Reading substitutions in a nanobody against a Thermofilum nucleotidyltransferase domain

The starting design is a nanobody (VHH) of 120 residues, modelled against a polymerase beta nucleotidyltransferase domain-containing protein from Thermofilum sp. Every structure and every change in binding described here is a computed prediction, with no measurement behind it.

Target sequence, possibly one domain of the protein: MDREILKIIRNSILDVAERYNIEIDRIILFGSRARGDHREDSDWDILIIVRDFYGKRVLDDFWLDVKRKLVGEGIISEILVVDREKYERYRHLTGFVYYWAEKEGILVT

Starting nanobody sequence: QVKLQQSGGGLVQPGGSLRLSCAASESILNADAMGWYRQAPGNQRELVATILRGGIKYYADSVKGRFTISRDNAKNTVYLQMNNLEPGDTAVYYCNLLKFSPVHGLDEYWGQGTQVTVSS

This is the structural model for those sequences.
């Protein structure tokens, strides 16, 4: 079940990214579902790492369309989008979600 | 839109001290992190020091014990006290301010940069 949902998540993100001409670097599941201590009704926490910075407006629109597509599939999610340069710069700071995505995350790609 | 104005810097002899300042155009109470990075010619911008919202500080190994990051919330300013400066500290120093954005991940604001030169 979770594996099928992750396929839907991955495919939904890739489909939207194609429409925006955005290259995806990585898709990481994090939070309680990645740790395995989630409840049945827990959100799907997803970090999308895009290859380049495409501008704030483009990334906002991309984020929104990903969110809408997942809602249409019945998936309640928390989506974060970051470019690869920012992720690499800040992934070692323990106060940021990027650190926990790096330490505990599951690559969905 | 947060604007960061840097001051301080300049030329100093080895063993000397400098204090860099970075003033924000709005309150820094809601900043998730503020920090200092440096870039020497031909190199990538590297971490020097970061202070998080909760007060946790991080330093690059090369500056531990010599540099101190601090913040003054009343003045919306972050400082970098640099002691026992070495020629390897020569670089353009940049401050930044980070805000976590639940919608977009991370908003990043940079100061204009200031040159620090350590030479005899």
């Amino acid at each position: 079940m979770d594996r099928e949902i992750l396929k839907i998540i991955r495919n939904s993100i890739l489909d939207v990214a194609e429409r925006y001409n955005i290259e995806i670097d990585r898709i990481i599941l994090f939070g309680s579902r990645a740790r395995g201590d989630h409840r049945e009704d827990s959100d799907w926490d997803i970090l999308i790492i895009v290859r380049d910075f495409y501008g704030k407006r483009v990334l906002d629109d991309f984020w929104l369309d990903v969110k809408r597509k997942l809602v249409g599939e019945g998936i309640i999610s928390e989506i974060l989008v970051v470019d690869r340069e920012k992720y690499e710069r800040y992934r070692h700071l323990t106060g940021f979600v990027y650190y926990w995505a790096e330490k505990e995350g599951i690559l969905v790609t | 839109q947060v604007k960061l104005q840097q001051s301080g810097g300049g030329l100093v002899q080895p063993g000397g001290s400098l204090r860099l300042s970075c003033a924000a155009s709005e309150s820094i109470l809601n900043a998730d992190a503020m920090g200092w990075y440096r870039q020497a010619p031909g190199n990538q911008r590297e971490l020097v020091a970061t202070i998080l919202r909760g007060g946790i500080k991080y330093y690059a190994d090369s500056v531990k014990g010599r540099f101190t990051i601090s913040r003054d919330n009343a003045k919306n300013t972050v400082y970098l006290q640099m002691n026992n400066l070495e020629p390897g500290d020569t670089a353009v120093y940049y401050c930044n301010l980070l805000k976590f954005s639940p919608v977009h991940g991370l908003d990043e604001y940079w100061g204009q940069g200031t040159q620090v030169t350590v030479s005899s």

Residues are numbered sequentially along each chain, without an antibody numbering scheme. The nanobody sits mainly on its CDR3 loop, which reaches from the target's helical Lys56, Asp60 and Trp63, across strand residue Leu80, to an aromatic patch of Tyr90, Phe96 and Tyr98. CDR1 and CDR2 meet the target loop carrying Leu93 and Phe96. Each mutant is made from, and compared with, the baseline, meaning the best design so far. All substitutions are in the binder.

Problem. Leu98 in CDR3 packs against the target's Tyr90 and Phe96. What does p.Leu98Met do?

Solution. It is expected to hurt, and the baseline stands. The mutant has no reliably predicted placement on the target. Flexible methionine may fill the space between these rings less well than branched leucine.

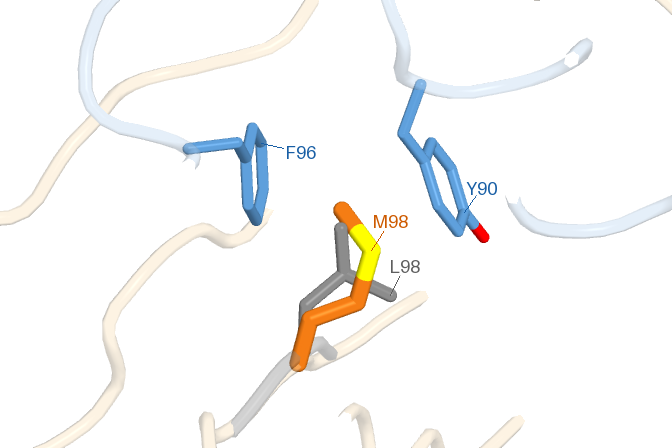
The site of p.Leu98Met beside target Tyr90 and Phe96, with the old side chain gray, the new one orange and target residues blue. These views use one predicted model apiece and draw its polar contacts as dashes; the text counts only contacts that most of the models share.

Problem. In CDR2, Leu52 only grazes the target's Gly95 and Phe96, and Gly54 makes no consistent contact. How does p.Leu52Tyr + p.Gly54Asp fare?

Solution. The pair is expected to help, and both substitutions enter the baseline. Tyr52 lies against target Gly95 and Phe96 and hydrogen-bonds to the backbone of Thr94, while binder Phe100 gains contact with target Tyr98. Asp54 has no regular partner. Tyrosine's reach and hydroxyl are the likelier cause, though neither substitution is tested alone.

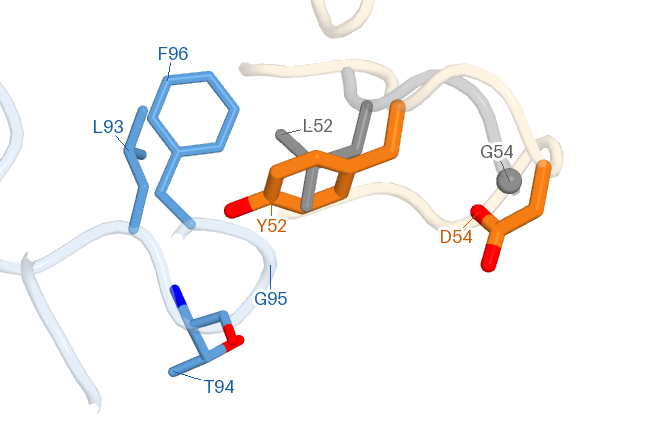
The sites of p.Leu52Tyr + p.Gly54Asp, with target Leu93, Thr94, Gly95 and Phe96.

Problem. Leu106 in CDR3 rests on the target's Tyr90, Phe96 and Tyr98, and its backbone hydrogen-bonds to Lys86. What follows from p.Leu106Val?

Solution. This is expected to help greatly and is carried forward. Val106 keeps all those contacts, and binder Pro102 and Gly105 gain backbone hydrogen bonds with the backbone of target Val81. Binder Phe100 trades target Phe96 for Leu80, and binder His104 loses its packing against Asp60. The shorter side chain probably lets CDR3 settle against the target's strand.

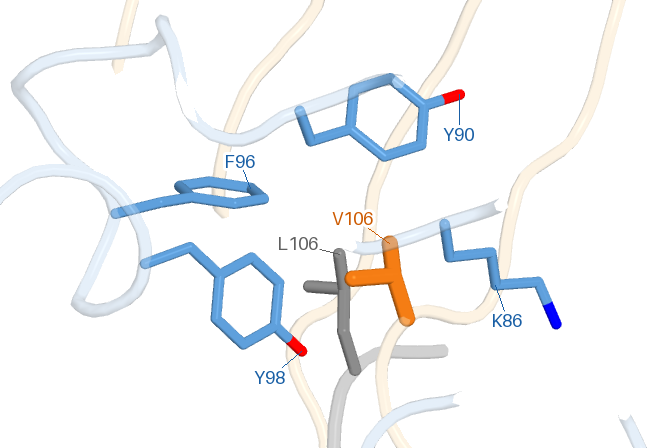
The site of p.Leu106Val, with target Lys86, Tyr90, Phe96 and Tyr98.

Problem. Ala33 in CDR1 touches the target's Phe96. What is the effect of p.Ala33Ser?

Solution. Binding is expected to stay about the same, so alanine remains. Ser33 touches the same ring, and its hydroxyl finds no target partner. Either small side chain appears to fit.

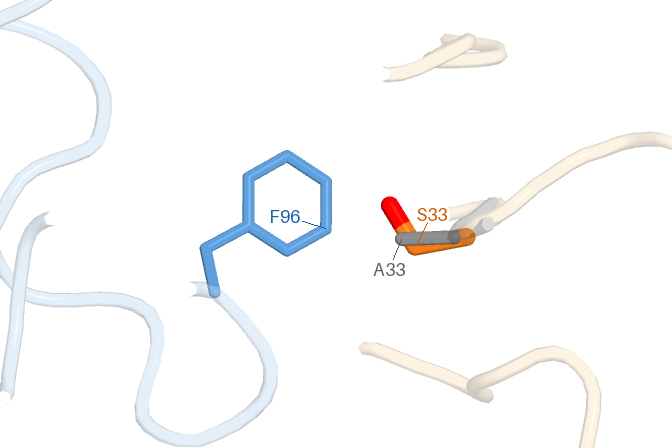
The site of p.Ala33Ser, with target Phe96.

Problem. In CDR3, Phe100 contacts the target's Leu80, Val97 and Tyr98, and Gly105 bonds backbone to backbone with Val81. What does p.Phe100Met + p.Gly105Thr do?

Solution. The combination is expected to hurt badly and is dropped. No dependable complex emerges. Losing the ring could weaken hydrophobic packing, and threonine could crowd the strand, but this mutant cannot separate the two effects.

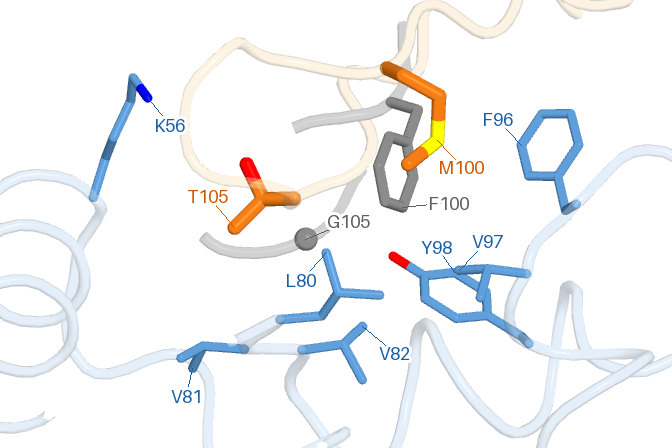
The sites of p.Phe100Met + p.Gly105Thr, with target residues including Leu80, Val81, Val97 and Tyr98.

Problem. Asn96 in CDR3 makes only glancing contact with the target's Tyr90 in this baseline, while Gly105 bonds to the target's Val81. How does p.Asn96Ser + p.Gly105Ile compare?

Solution. It is expected to hurt severely, leaving the baseline unchanged. The binder's position is again uncertain. Two mutants now share a branched residue at 105, which casts suspicion on bulk there, although Ser96 may contribute.

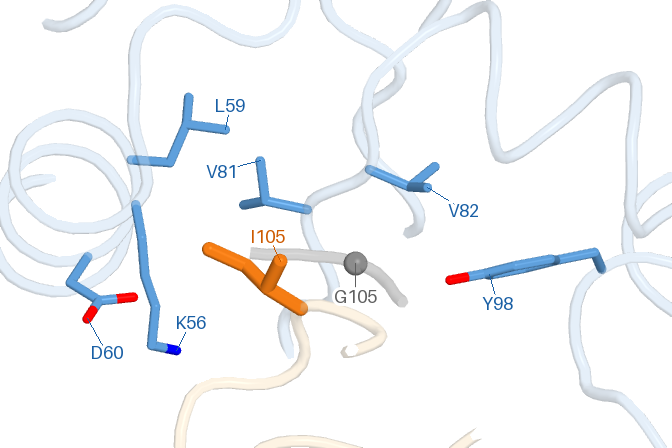
The site of p.Gly105Ile, with target residues including Val81, Val82 and Tyr98.

Problem. Thr50 in CDR2 brushes the target's Leu93. Glu108 in CDR3 lies against the target's Lys86 and Tyr90, forms a salt bridge with Arg89 and hydrogen-bonds to Tyr90. What comes of p.Thr50Tyr + p.Glu108Ser?

Solution. Together they are expected to hurt a great deal, and neither is kept. The model cannot place this mutant with confidence. Serine lacks glutamate's charge and reach, and tyrosine may be too large at 50, so either could be responsible.

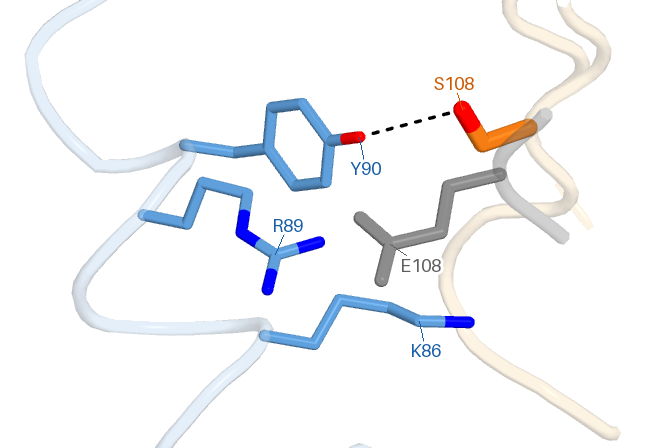
The site of p.Glu108Ser, with target Lys86, Arg89 and Tyr90.

Problem. Val103 in CDR3 sits against the target's Asp60 and Trp63. What does p.Val103Ser do?

Solution. Serine is expected to help and joins the baseline. It retains both contacts and adds a hydrogen bond to target Asp60. A small hydroxyl-bearing side chain plausibly suits the neighboring carboxylate better than valine's methyl groups do.

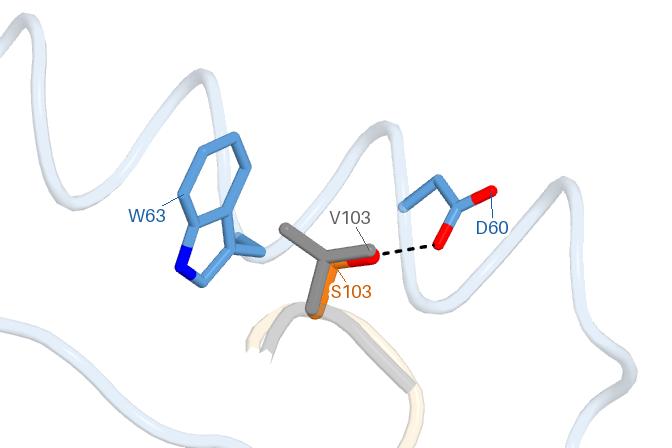
The site of p.Val103Ser, with target Asp60 and Trp63.

Problem. Ser103 now touches the target's Trp63 and Asp60, hydrogen-bonding to the latter. What happens with p.Ser103Phe?

Solution. This is expected to hurt heavily, so serine stays. Phe103 touches target Trp63 and gains a backbone bond with Val81, but loses Asp60. Elsewhere, binder Tyr52 loses target Gly95, binder Phe100 moves from Leu80 to Phe96, and binder Tyr37 meets Arg89 and Tyr90. The ring seems to shift the whole interface as well as removing a useful hydrogen bond.

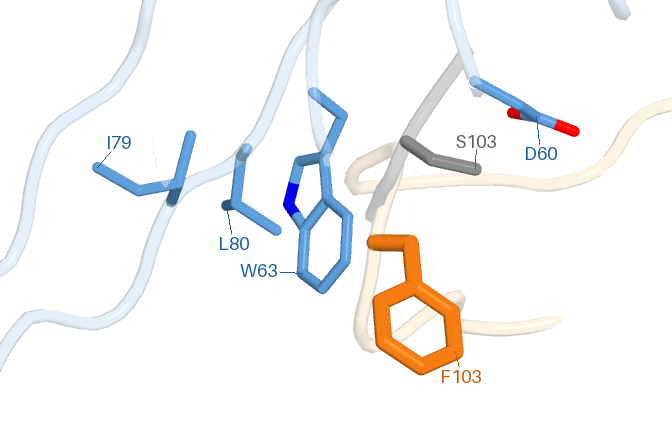
The site of p.Ser103Phe, with target Asp60, Trp63, Ile79 and Leu80.

Problem. Pro102 in CDR3 shares a backbone hydrogen bond with the target's Val81. How does p.Pro102Arg fare?

Solution. No appreciable change is expected, and proline is retained. Arg102 preserves the bond and adds packing against target Leu80. The position may tolerate the exchange because its main contribution comes from the backbone.

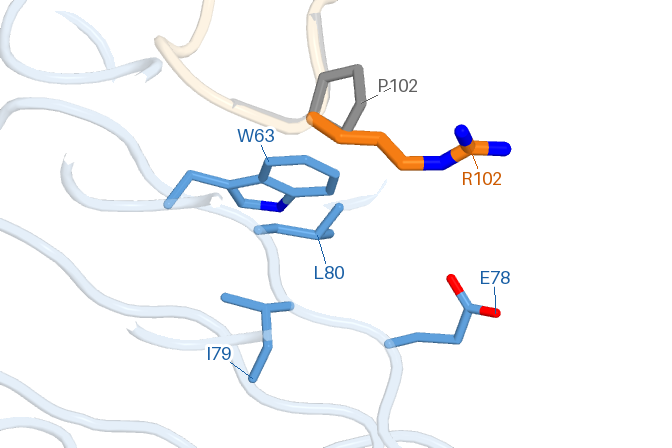
The site of p.Pro102Arg, with target Trp63, Glu78, Ile79 and Leu80.

Problem. Asp107 in CDR3 forms a salt bridge with the target's Lys56. What is the effect of p.Asp107Lys?

Solution. The charge reversal is expected to hurt sharply and is discarded. It yields no trustworthy bound arrangement. Beyond removing the bridge, it would put a positive charge near target Lys56, and repulsion is a likely cause.

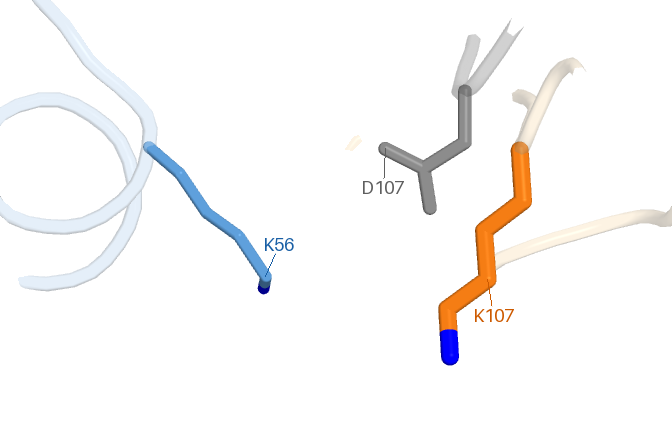
The site of p.Asp107Lys, with target Lys56.

Problem. Val106 contacts the target's Tyr90, Phe96 and Tyr98, with a backbone hydrogen bond to Lys86. What does p.Val106Phe do?

Solution. Phenylalanine is expected to hurt, so valine stays. Phe106 touches all three rings but loses the bond to target Lys86. Binder Asp32 also loses target Phe96, and binder Phe100 loses Val97. With valine ahead of both leucine and phenylalanine, the site appears to favor a compact hydrophobic residue.

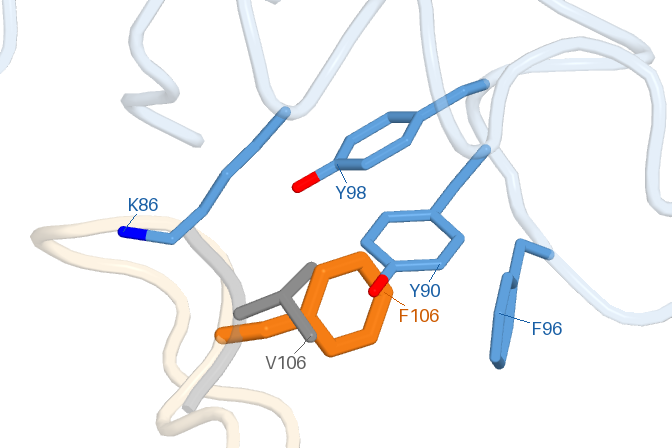
The site of p.Val106Phe, with target Lys86, Tyr90, Phe96 and Tyr98.

Problem. Glu108 contacts the target's Lys86, pairs with Arg89 and hydrogen-bonds to Tyr90. What follows from p.Glu108Ala?

Solution. On its own, this substitution is expected to hurt, and it is not kept. Ala108 hardly reaches target Tyr90, and the salt bridge and hydrogen bond disappear. This suggests that a long acidic side chain matters beside the two basic residues.

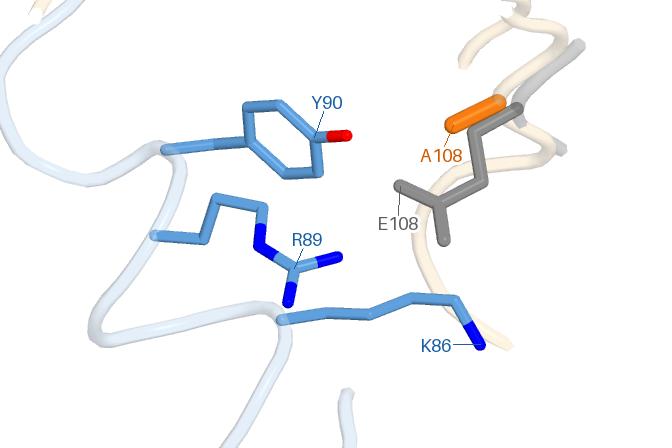
The site of p.Glu108Ala, with target Lys86, Arg89 and Tyr90.

Problem. Gly105 meets the target's Val81 through their backbones. How does p.Gly105Asp compare?

Solution. It is expected to hurt severely, and glycine remains. No convincing placement is found. Here position 105 is changed alone, and the result resembles those of the threonine and isoleucine mutants. Limited room, or a backbone shape that favors glycine, could explain all three.

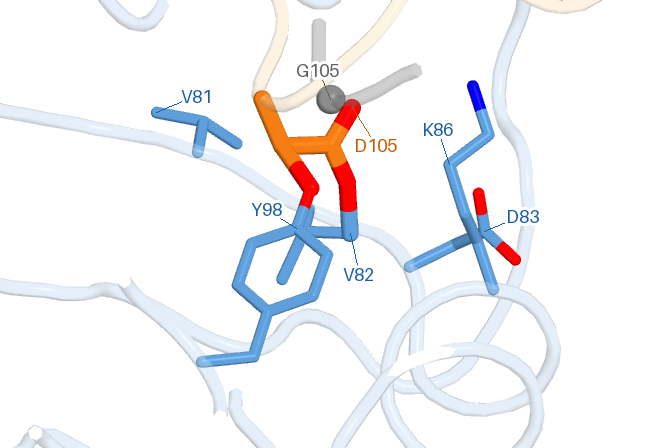
The site of p.Gly105Asp, with target Val81, Val82, Asp83, Lys86 and Tyr98.

Problem. Phe100 lies among the target's Leu80, Val97 and Tyr98. What comes of p.Phe100Tyr?

Solution. The added hydroxyl is expected to hurt, and the baseline holds. Tyr100 keeps target Val97 and Tyr98 but loses Leu80, with no new hydrogen bond to the target. This hydrophobic patch seems to suit an unadorned ring.

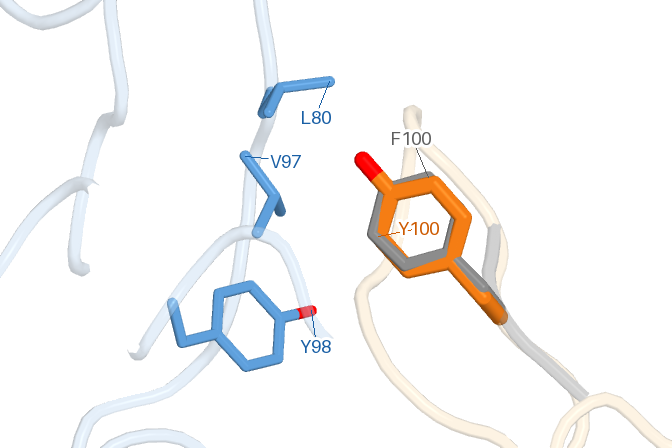
The site of p.Phe100Tyr, with target Leu80, Val97 and Tyr98.

Problem. Binder Asn96 and Glu108 both hydrogen-bond to the target's Tyr90 in this baseline, and Glu108 also contacts Lys86 and pairs with Arg89. What does p.Asn96Trp + p.Glu108Thr do?

Solution. The pair is expected to hurt greatly and is set aside. The complex cannot be modelled reliably. Threonine removes the acid, as alanine does, and tryptophan may crowd target Tyr90, but their shares of the loss are unknown.

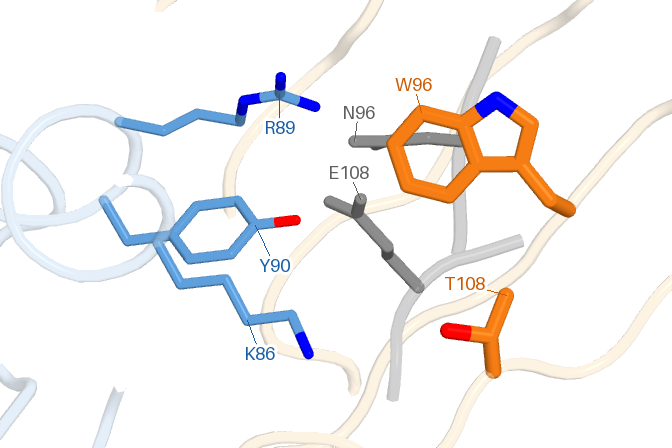
The sites of p.Asn96Trp + p.Glu108Thr, with target Lys86, Arg89 and Tyr90.

Problem. Tyr58 in CDR2 has no lasting contact with the target. What happens with p.Tyr58Glu?

Solution. Glutamate is expected to help and becomes part of the baseline. Glu58 packs against target Thr94 and hydrogen-bonds to both its side chain and its backbone, probably securing this edge of the interface. The salt bridge from binder Asp107 to target Lys56 is lost, which suggests that the bridge itself is dispensable.

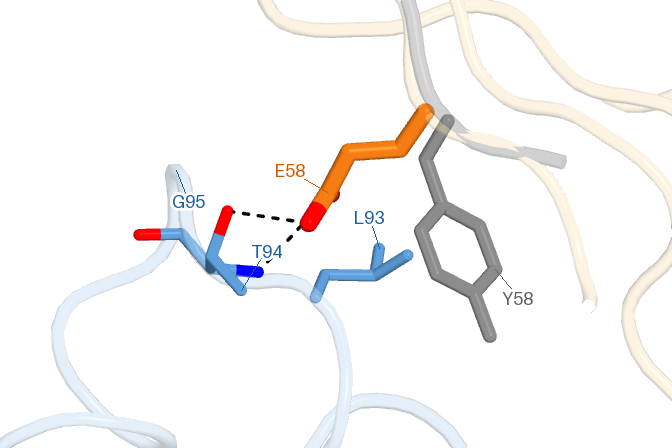
The site of p.Tyr58Glu, with target Leu93, Thr94 and Gly95.

Problem. Pro102 and Gly105 each form a backbone hydrogen bond with the target's Val81. How does p.Pro102Arg + p.Gly105Ala fare?

Solution. This mutant is expected to hurt and is not adopted. Both backbone bonds survive. Arg102 adds a salt bridge with target Glu78 and contact with Leu80, and Ala105 touches target Val82 and Lys86, but binder Val106 loses target Tyr98. Since p.Pro102Arg alone is neutral on the preceding baseline, alanine is the likelier cause. Even a methyl group may nudge the loop out of place.

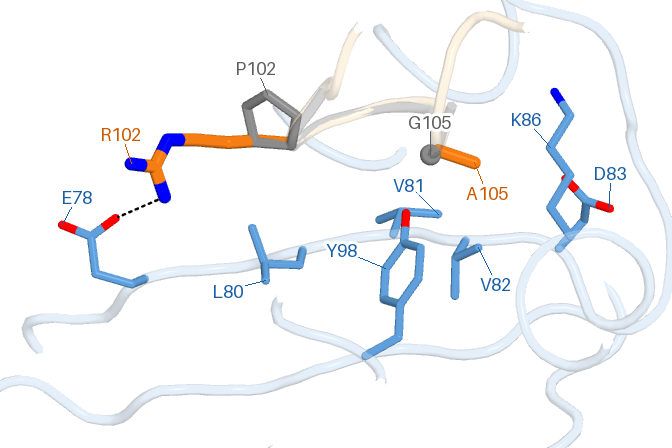
The sites of p.Pro102Arg + p.Gly105Ala, with target residues including Glu78, Leu80, Val81, Val82, Lys86 and Tyr98.

The best design overall carries p.Leu52Tyr + p.Gly54Asp + p.Tyr58Glu + p.Val103Ser + p.Leu106Val. It is predicted to bind far better than the starting design, and its interface is modelled with confidence.

Final nanobody sequence: QVKLQQSGGGLVQPGGSLRLSCAASESILNADAMGWYRQAPGNQRELVATIYRDGIKEYADSVKGRFTISRDNAKNTVYLQMNNLEPGDTAVYYCNLLKFSPSHGVDEYWGQGTQVTVSS

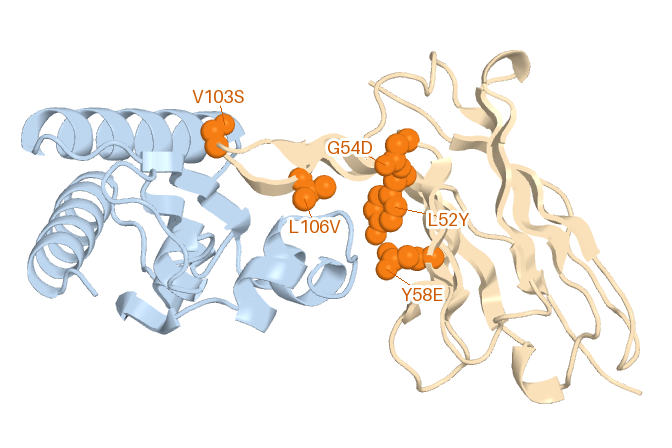
The whole final complex, with the target pale blue, the binder pale orange and the side chains that differ from the start shown as orange spheres.

The predictions favor a binder whose CDR3 lies close along the target's Val81, making backbone bonds from positions 102 and 105, with glycine at 105. The target's hydrophobic surface of Leu80, Tyr90, Phe96, Val97 and Tyr98 is best served by binder Leu98, Phe100 and a compact Val106. Around it, the favored polar partners are a small hydroxyl at 103 for target Asp60 and glutamate at 108 for target Arg89 and Tyr90. In CDR2, glutamate at 58 engages target Thr94, as does tyrosine at 52, whose benefit is seen only together with Asp54.

Binder positions 33 and 102 each tolerate the one alternative tried. The predictions argue against side chains at 105, large rings at 103 or 106, methionine at 98, tyrosine at 100, lysine at 107 and removal of the acid at 108. Added contacts appear worthwhile only when CDR3 keeps its close fit.